Antibody substitutions against a Pseudorhizobium DUF982 protein

One helical arginine stood out on the target, a DUF982 domain-containing protein from Pseudorhizobium: in the starting antibody Fv, three acidic side chains converged on it. Every structure and outcome here reflects how a predictive model saw the interface, and none was measured at the bench.

Target: MRDLCFLAPVPIVVGVGYPAQIESVLGATAFLNDRPSWQRDRLYSLALKACRAALAGEIEAETARTAFTAFARRHGLLAYEDDHLPAILTDAPADARQPV

Starting Fv: VH: EVQLQQSGPELVQPGASVKISCKTSGYTFKKSVMHWVKQSHGKSLEWIGGISAYNDKASYKQSFKDKATLTVDKSSSTAYMELNSLTSEDSAVYYCATTDLDYWGQGTLVTVSA VL: DILLTQSPAILSVSPGERVSFSCRASQSVFFFLHWFQQRINGSPRLLIEYADIRASGIPSRFSGSGSGTDFTLTINSVESEDIADYYCQQSLRRVQTFGSGTKLEIK

A model of the two together, with the target as the first chain:
Amino acid sequence: MRDLCFLAPVPIVVGVGYPAQIESVLGATAFLNDRPSWQRDRLYSLALKACRAALAGEIEAETARTAFTAFARRHGLLAYEDDHLPAILTDAPADARQPV
Amino acid sequence: EVQLQQSGPELVQPGASVKISCKTSGYTFKKSVMHWVKQSHGKSLEWIGGISAYNDKASYKQSFKDKATLTVDKSSSTAYMELNSLTSEDSAVYYCATTDLDYWGQGTLVTVSA
Amino acid sequence: DILLTQSPAILSVSPGERVSFSCRASQSVFFFLHWFQQRINGSPRLLIEYADIRASGIPSRFSGSGSGTDFTLTINSVESEDIADYYCQQSLRRVQTFGSGTKLEIK
């Protein structure tokens, strides 16, 4: 029960950085803790609260995933994956992680 | 822009099955969860279940567990719901909706009549 | 399952009036309560998420308040385009539930 994996990853991109996948409540919590102050609005607070409640076993991981996704959507952080454009880059995060 | 386009209305006999499609575009379908909702005429909305397009895992409200089957086709970015052993009580509009329920399909009317 | 009770079933008001919709949960849903508008022959439209946050593109005349078990949707000056059914919905549990709805009529 410490796994707290999401039913589906949340695809994230920040600025010109690499796309990343947030796959768990722990991953979402770490991402939220690294947000700059101008992104720390009410949805940020709700998403962080939801993630902490899920870690405490008080709510389900999917509930936290949904709140985290709402935060990411509000701030334009959700990545769009285009099968054509990033064929080399989008064969999963593995390509972005330089598999060799 | 996110779009969810559902298949057209169905007029079916009692005991039959129907399969409703929900074709999506404008977001990363294979890293998402799709929800299905029933609305009987003049009644509220009732959650049926959800399916992860990432790992194909579905969950259902207990009352729909033997009625509905949720599947996905990642290659066409399409979610499906099959309803079996139809009765007049299954006559309703059925919706697909994204994880946050912020985008909804247009609805599919299913009418079960003799 | 968490029961959501909406009251009243029907609100009949004049254009420009302030109107409030009530939703009560059978147990605390904290802030995991959302409001939807559904016009005749339309799909549900998200108005308010997480009790008091307006969804993108929603006019400022709509607002939400509350936490725990008691929640309110308010339209501070009703317009004719607001004729619709209004539903609350909770997302605290995996089995999501909706309220029975409140129909808004314009005199």
């Amino acid at each position: 029960m410490r796994d707290l994996c999401f039913l589906a990853p949340v695809p994230i991109v920040v600025g010109v950085g690499y796309p990343a996948q947030i796959e768990s409540v722990l991953g979402a919590t770490a991402f939220l803790n690294d947000r700059p102050s101008w992104q720390r609005d009410r949805l940020y607070s709700l998403a962080l609260k939801a993630c902490r409640a899920a870690l405490a076993g008080e709510i389900e991981a999917e509930t936290a995933r949904t709140a985290f996704t709402a935060f990411a959507r509000r701030h334009g952080l959700l990545a769009y994956e285009d099968d054509h454009l990033p064929a080399i880059l989008t064969d999963a995060p593995a390509d972005a992680r330089q598999p060799v | 822009e996110v779009q969810l386009q559902q298949s057209g209305p169905e007029l079916v006999q009692p005991g039959a099955s129907v399969k409703i499609s929900c074709k999506t575009s404008g977001y990363t379908f294979k890293k998402s969860v799709m929800h299905w909702v029933k609305q009987s005429h003049g009644k509220s909305l009732e959650w049926i279940g959800g399916i992860s397009a990432y790992n194909d895992k579905a969950s259902y409200k207990q009352s729909f567990k033997d009625k509905a089957t949720l599947t996905v086709d990642k290659s066409s970015s399409t979610a499906y719901m099959e309803l079996n052993s139809l009765t007049s009580e299954d006559s309703a509009v059925y919706y697909c909706a994204t994880t946050d329920l912020d985008y909804w399909g247009q609805g599919t009317l299913v009418t079960v009549s003799a | 399952d968490i029961l959501l009770t909406q009251s009243p079933a029907i609100l009949s008001v004049s254009p420009g009036e302030r109107v409030s919709f009530s939703c009560r949960a059978s147990q605390s849903v904290f802030f995991f309560l959302h409001w939807f508008q559904q016009r005749i022959n339309g799909s549900p439209r998200l108005l308010i998420e997480y009790a008091d946050i307006r969804a993108s593109g929603i006019p400022s005349r709509f607002s939400g308040s509350g936490s725990g078990t008691d929640f309110t949707l308010t339209i501070n000056s009703v317009e004719s385009e607001d004729i619709a059914d209004y539903y609350c919905q909770q997302s605290l549990r995996r089995v999501q539930t909706f309220g029975s709805g409140t129909k808004l009529e314009i005199k």

Numbering runs sequentially along each chain, and residues without a heavy-chain or light-chain label are the target's. The arginine was Arg73, paired with heavy-chain Asp100 and Asp102 and light-chain Glu49. The light chain covered a helical surface including Leu43, Leu46 and Ala67, while the heavy chain reached the Leu7–Pro9 loop and the strand residues Pro11 and Gln21. Each design was compared with the working design, the best up to that point.

1. Heavy-chain T99D, in CDR-H3, gave a predicted gain and was carried forward. The threonine had packed on Thr66, whereas the aspartate formed a salt bridge with Arg65. Heavy-chain Lys30 also paired with Glu81, while heavy-chain Lys31 lost its packing on Gln21 and its backbone hydrogen bond to Arg65. Giving Arg65 a side-chain partner probably outweighed those losses.

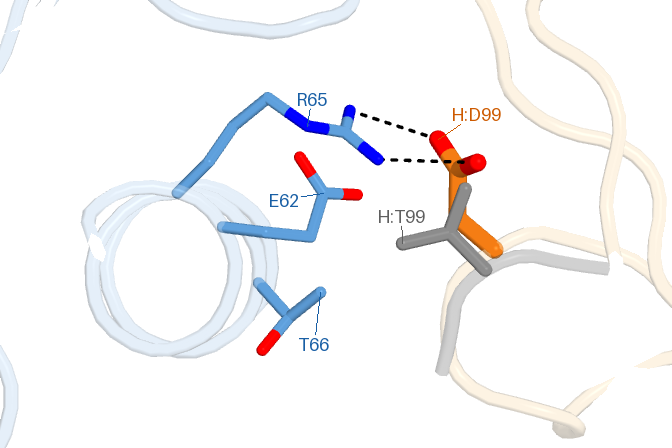
Heavy-chain T99D near Glu62, Arg65 and Thr66, with the old side chain gray, the new one orange and target residues blue. Only one of the repeated predictions is pictured each time, with dashes for its possible hydrogen bonds; the text goes by what most predictions agree on, which may be fewer bonds.

2. Heavy-chain Y54E, in CDR-H2, sent computed binding sharply down and was dropped. Glutamate still packed on Ala8 and Pro9, as tyrosine had, though heavy-chain Asn55 lost a hydrogen bond to the Leu7 backbone. The contacts hardly account for so large a fall. A carboxylate may be a poor replacement for a ring against these nonpolar residues.

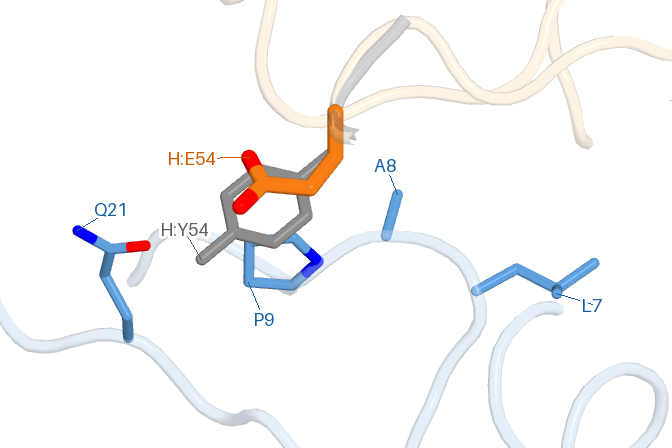
Heavy-chain Y54E with Leu7, Ala8, Pro9 and Gln21.

3. Light-chain Y50I, in CDR-L2, was predicted to bind more weakly and was not kept. The tyrosine had lain across Leu43, Leu46, Ala67 and Ala70 and hydrogen-bonded to the Ala67 backbone. Isoleucine packed only on Thr66, and heavy-chain contacts with Tyr80 and Glu81 also disappeared. A shorter, branched side chain apparently could not span the patch, hydrophobic though it was.

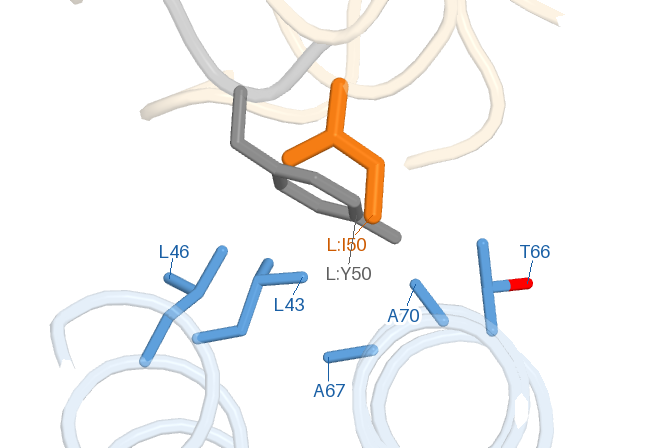
Light-chain Y50I with Leu43, Leu46, Thr66, Ala67 and Ala70.

4. Light-chain A55G, in CDR-L2, left computed binding about level, so alanine stayed. It had only grazed Arg74, and glycine made no lasting contact, so the methyl probably contributed little. The salt bridge from heavy-chain Lys30 to Glu81 vanished too, at no evident cost.

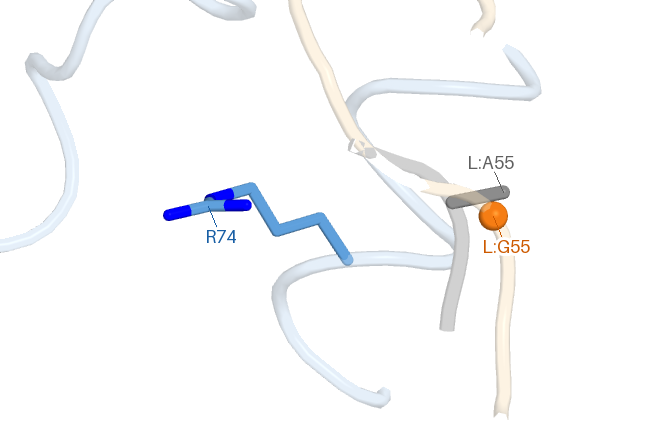
Light-chain A55G beside Arg74.

5. Light-chain Y50Q, in CDR-L2, brought a predicted loss and was set aside. Glutamine kept the packing on Leu46 and Ala67 but gave up Leu43, Ala70 and the backbone hydrogen bond. A slender, polar side chain seemed unable to cover this nonpolar surface as the ring had.

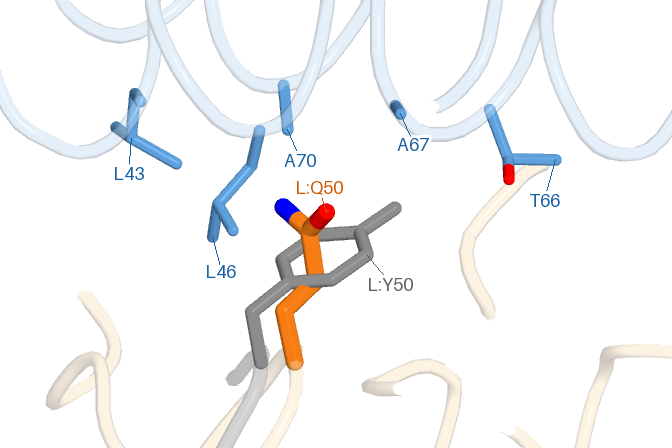
Light-chain Y50Q with Leu43, Leu46, Thr66, Ala67 and Ala70.

6. Light-chain R94M, in CDR-L3, made no clear difference to predicted affinity and was not adopted. Arginine had formed a salt bridge with Glu60; methionine packed on Glu62 and made a backbone hydrogen bond with Glu60. Either the new contacts compensated or the ion pair had been worth little, as is common for exposed charges.

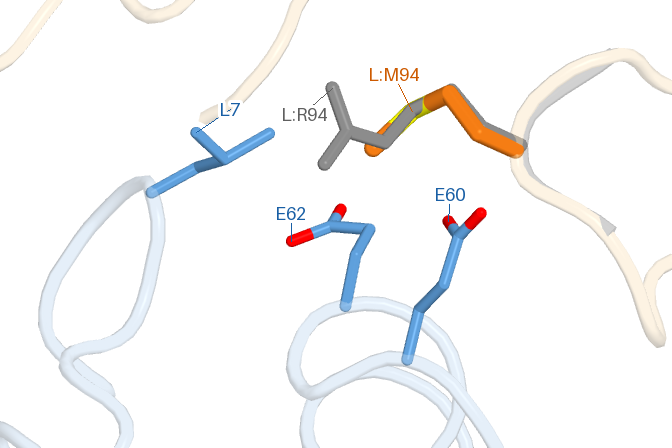
Light-chain R94M with Leu7, Glu60 and Glu62.

7. Light-chain F32M/Y50T, in CDR-L1 and CDR-L2, produced a large predicted loss and was discarded. The phenylalanine had packed on Ala50 and Thr63, and the tyrosine on the patch around Leu46 and Ala67. The variant could not be placed reliably, so its contacts are unknown. Removing both rings may have stripped away too much packing, but the blame cannot be divided between them.

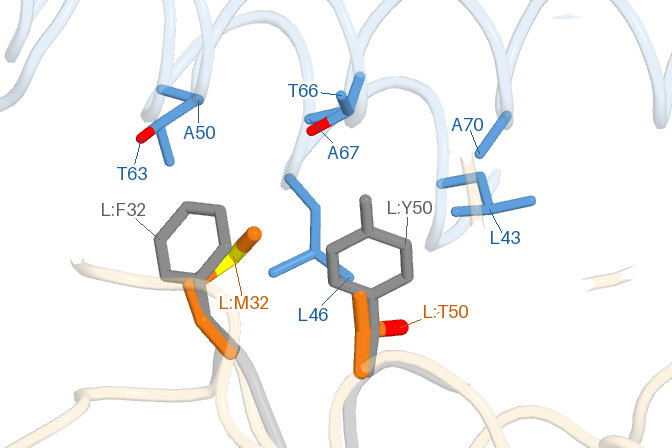
Light-chain F32M/Y50T laid onto the earlier design's pose, with Leu43, Leu46, Ala50, Thr63, Ala67 and Ala70.

8. Heavy-chain Y54Q with light-chain F32R, in CDR-H2 and CDR-L1, was expected to reduce affinity greatly and was also discarded. One ring had rested on Ala8 and Pro9, the other on Ala50 and Thr63. Again no trustworthy pose emerged. Polar or charged groups plausibly suited these surfaces badly, although neither substitution was tested alone.

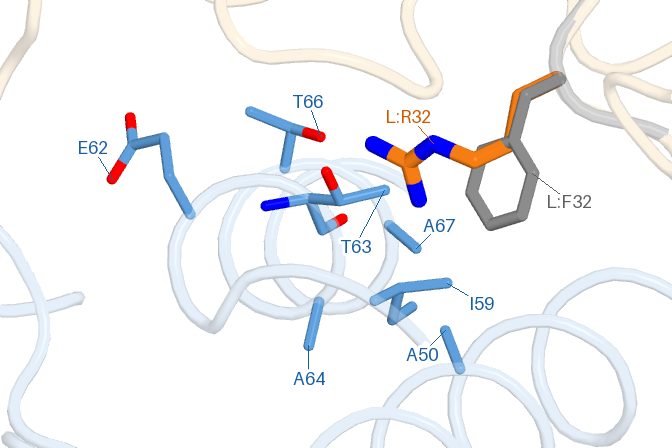
Light-chain F32R laid onto the earlier design's pose, with Ala50, Ile59, Thr63 and nearby target residues.

9. Heavy-chain S52G, in CDR-H2, was predicted to bind far more weakly, and serine was retained. It had both packed on Leu7 and hydrogen-bonded to its backbone, whereas glycine held no stable contact. Heavy-chain contacts with Pro9, Tyr80 and Glu81 went as well. The small hydroxyl probably pinned the target loop, and glycine may also have loosened the CDR.

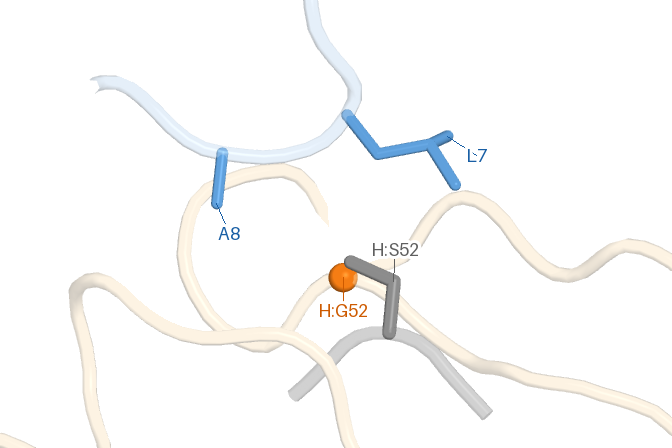
Heavy-chain S52G with Leu7 and Ala8.

10. With light-chain R54M, in CDR-L2, computed binding was essentially unchanged, and the working design stood. The arginine's link to Arg74 had been a backbone hydrogen bond, and methionine merely brushed that residue. Neither the bond nor the positive charge appeared to matter much.

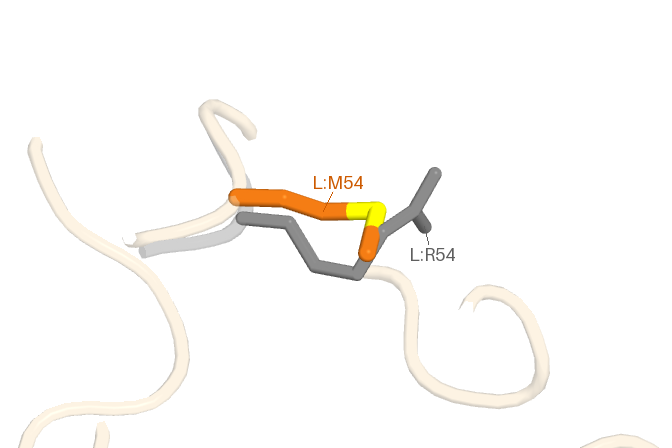
Light-chain R54M, with no target residue close enough to be drawn.

11. Heavy-chain K31L with light-chain D52E, in CDR-H1 and CDR-L2, raised computed binding, and both were carried forward. Leucine kept the lysine's packing on Pro9 and Pro11, traded a hydrogen bond to Gln21 for packing, and made a backbone hydrogen bond with Arg65. Glutamate packed and formed a salt bridge with Arg42, just as aspartate had. A nonpolar side chain against two prolines is an appealing explanation, but the gain belongs to the pair.

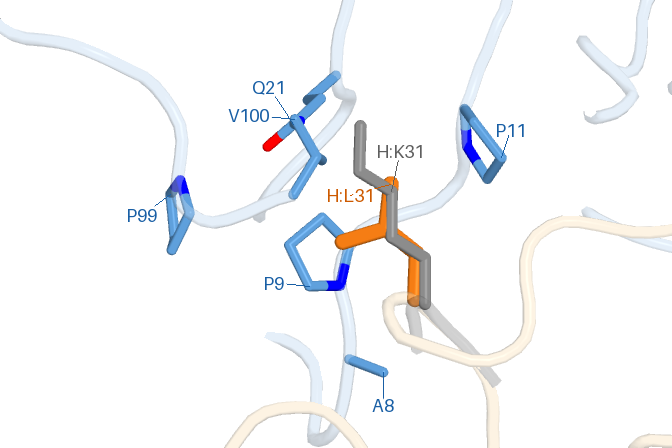
Heavy-chain K31L with Ala8, Pro9, Pro11, Gln21, Pro99 and Val100.

12. Light-chain F32T, in CDR-L1, caused a steep predicted loss and was rejected. In the working design the ring touched Ala50, Ile59 and Thr63, while threonine reached only Thr63. Light-chain Tyr50 also lost its packing on Leu43. New hydrogen bonds elsewhere did not compensate, which suggests that this position needed a broad nonpolar side chain.

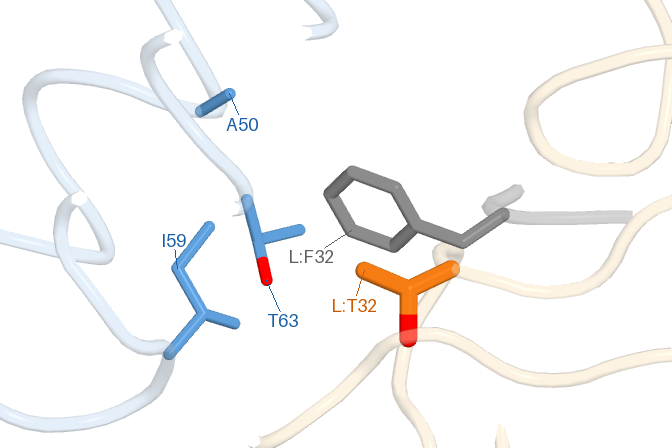
Light-chain F32T with Ala50, Ile59 and Thr63.

13. Heavy-chain S32Y with light-chain F31W, in CDR-H1 and CDR-L1, was expected to reduce affinity, and neither was kept. Tyrosine packed on Thr69, where serine had only skimmed Ala8 and Arg65. Tryptophan added Ala50 to the phenylalanine's contacts with Leu46 and Lys49. However, heavy-chain Ser52 let go of Leu7, and heavy-chain Leu31 of Gln21. The extra bulk of either ring may have nudged the heavy chain out of place.

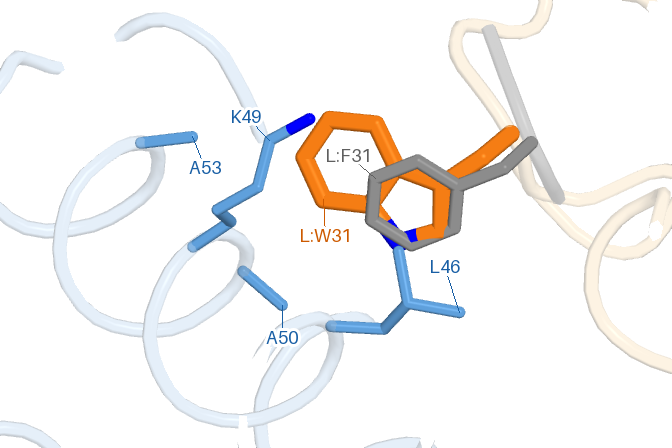
Light-chain F31W with Leu46, Lys49, Ala50 and Ala53.

14. Heavy-chain L31I, in CDR-H1, lowered computed binding, so leucine remained. Isoleucine kept only Pro11, losing Pro9, Gln21 and the backbone hydrogen bond with Arg65, and heavy-chain Ser52 again came off Leu7. Because the two side chains are isomers, shape was the likely cause, with branching next to the backbone fitting less well.

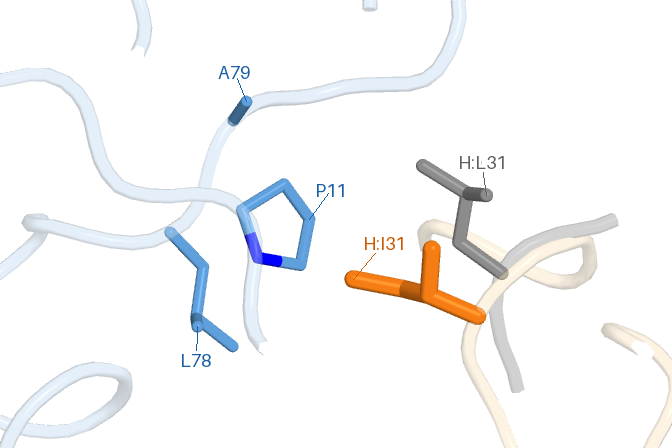
Heavy-chain L31I with Pro11, Leu78 and Ala79, the old binder laid onto the new pose.

15. Heavy-chain D100N, in CDR-H3, was expected to enhance affinity and was carried forward. Aspartate had made a salt bridge with Arg73. Asparagine hydrogen-bonded to Arg73 and also to the Thr66 backbone, since an amide can donate as well as accept. With heavy-chain Asp102 still pairing with the arginine, the extra hydrogen bond was probably worth more than another negative charge.

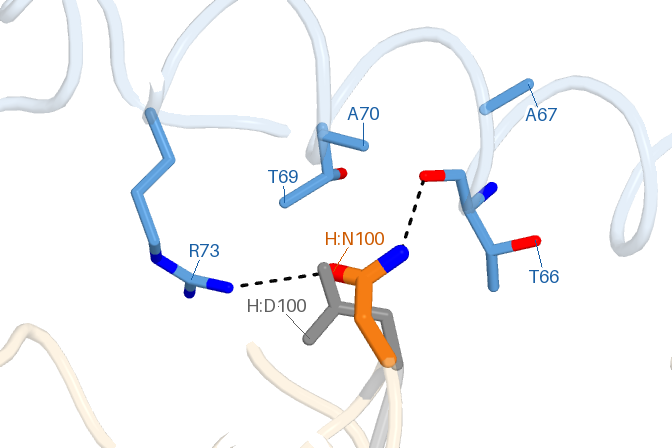
Heavy-chain D100N with Thr66, Ala67, Thr69, Ala70 and Arg73.

16. Light-chain Y50F, in CDR-L2, was predicted to bind about as tightly as the working design, which kept its tyrosine. Phenylalanine held Leu43 and Ala67, exchanged Leu46 for Ala70, and lacked the hydrogen bond to the Ala67 backbone. Set beside the isoleucine and glutamine designs, this suggests that the ring mattered much more than its hydroxyl.

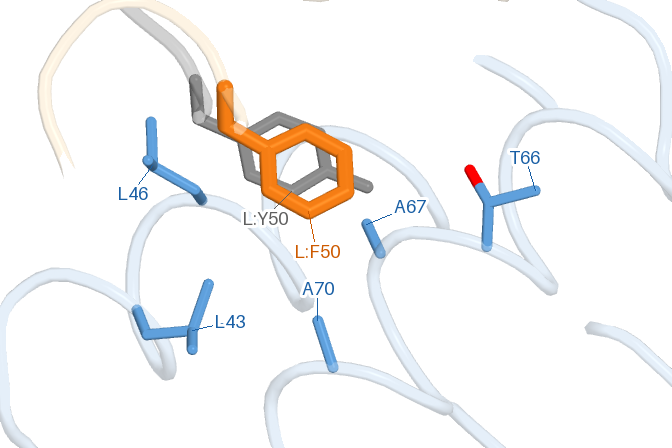
Light-chain Y50F with Leu43, Leu46, Thr66, Ala67 and Ala70.

17. Heavy-chain D99S, in CDR-H3, gave neither a predicted gain nor a loss, and aspartate stayed. Serine replaced the salt bridge to Arg65 with a hydrogen bond, while heavy-chain Asn100 gained packing on Thr66 and Thr69. A polar contact with Arg65 therefore seemed sufficient, even without a charge. Why the original threonine had not made one, despite its hydroxyl, was unclear.

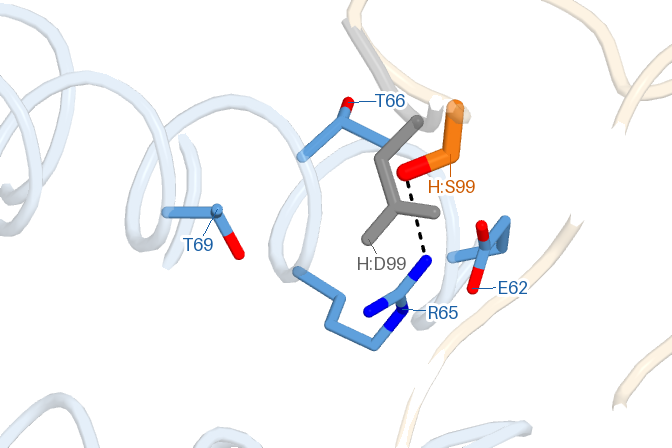
Heavy-chain D99S with Glu62, Arg65, Thr66 and Thr69.

The best design overall was design 15, carrying heavy-chain K31L/T99D/D100N and light-chain D52E. It was predicted to bind far more tightly than the starting Fv, with a confidently modelled interface.

Final Fv: VH: EVQLQQSGPELVQPGASVKISCKTSGYTFKLSVMHWVKQSHGKSLEWIGGISAYNDKASYKQSFKDKATLTVDKSSSTAYMELNSLTSEDSAVYYCATDNLDYWGQGTLVTVSA VL: DILLTQSPAILSVSPGERVSFSCRASQSVFFFLHWFQQRINGSPRLLIEYAEIRASGIPSRFSGSGSGTDFTLTINSVESEDIADYYCQQSLRRVQTFGSGTKLEIK

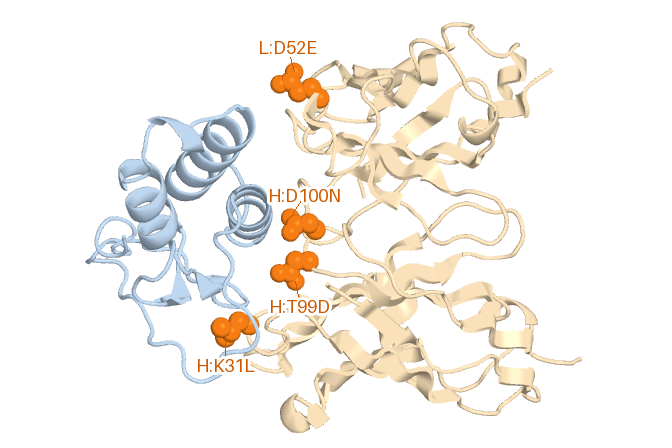
The whole final complex, with the target pale blue, the binder pale orange and side chains that differ from the start as orange spheres.

On the target's helical face, the predictions favored aromatic rings: tyrosine or phenylalanine at light-chain 50 over Leu43 and Ala67, and phenylalanine at light-chain 32 against Ala50, Ile59 and Thr63. Along the loop and strand they favored heavy-chain Ser52 holding Leu7, heavy-chain Tyr54 on Ala8 and Pro9, and leucine over isoleucine at heavy-chain 31. For Arg65 and Arg73 they favored well-placed polar partners, with aspartate or serine at heavy-chain 99 and asparagine at heavy-chain 100, beside the untested heavy-chain Asp102. Light-chain positions 54, 55 and 94 tolerated the substitutions tried.

The predictions argued against replacing the rings at light-chain 32 and 50 or heavy-chain 54 with non-aromatic side chains, and against enlarging heavy-chain 32 and light-chain 31 together. Above all for the heavy chain, they disfavored loosening the grip on Leu7: every design in which heavy-chain Ser52 was seen to lose that contact showed a predicted loss.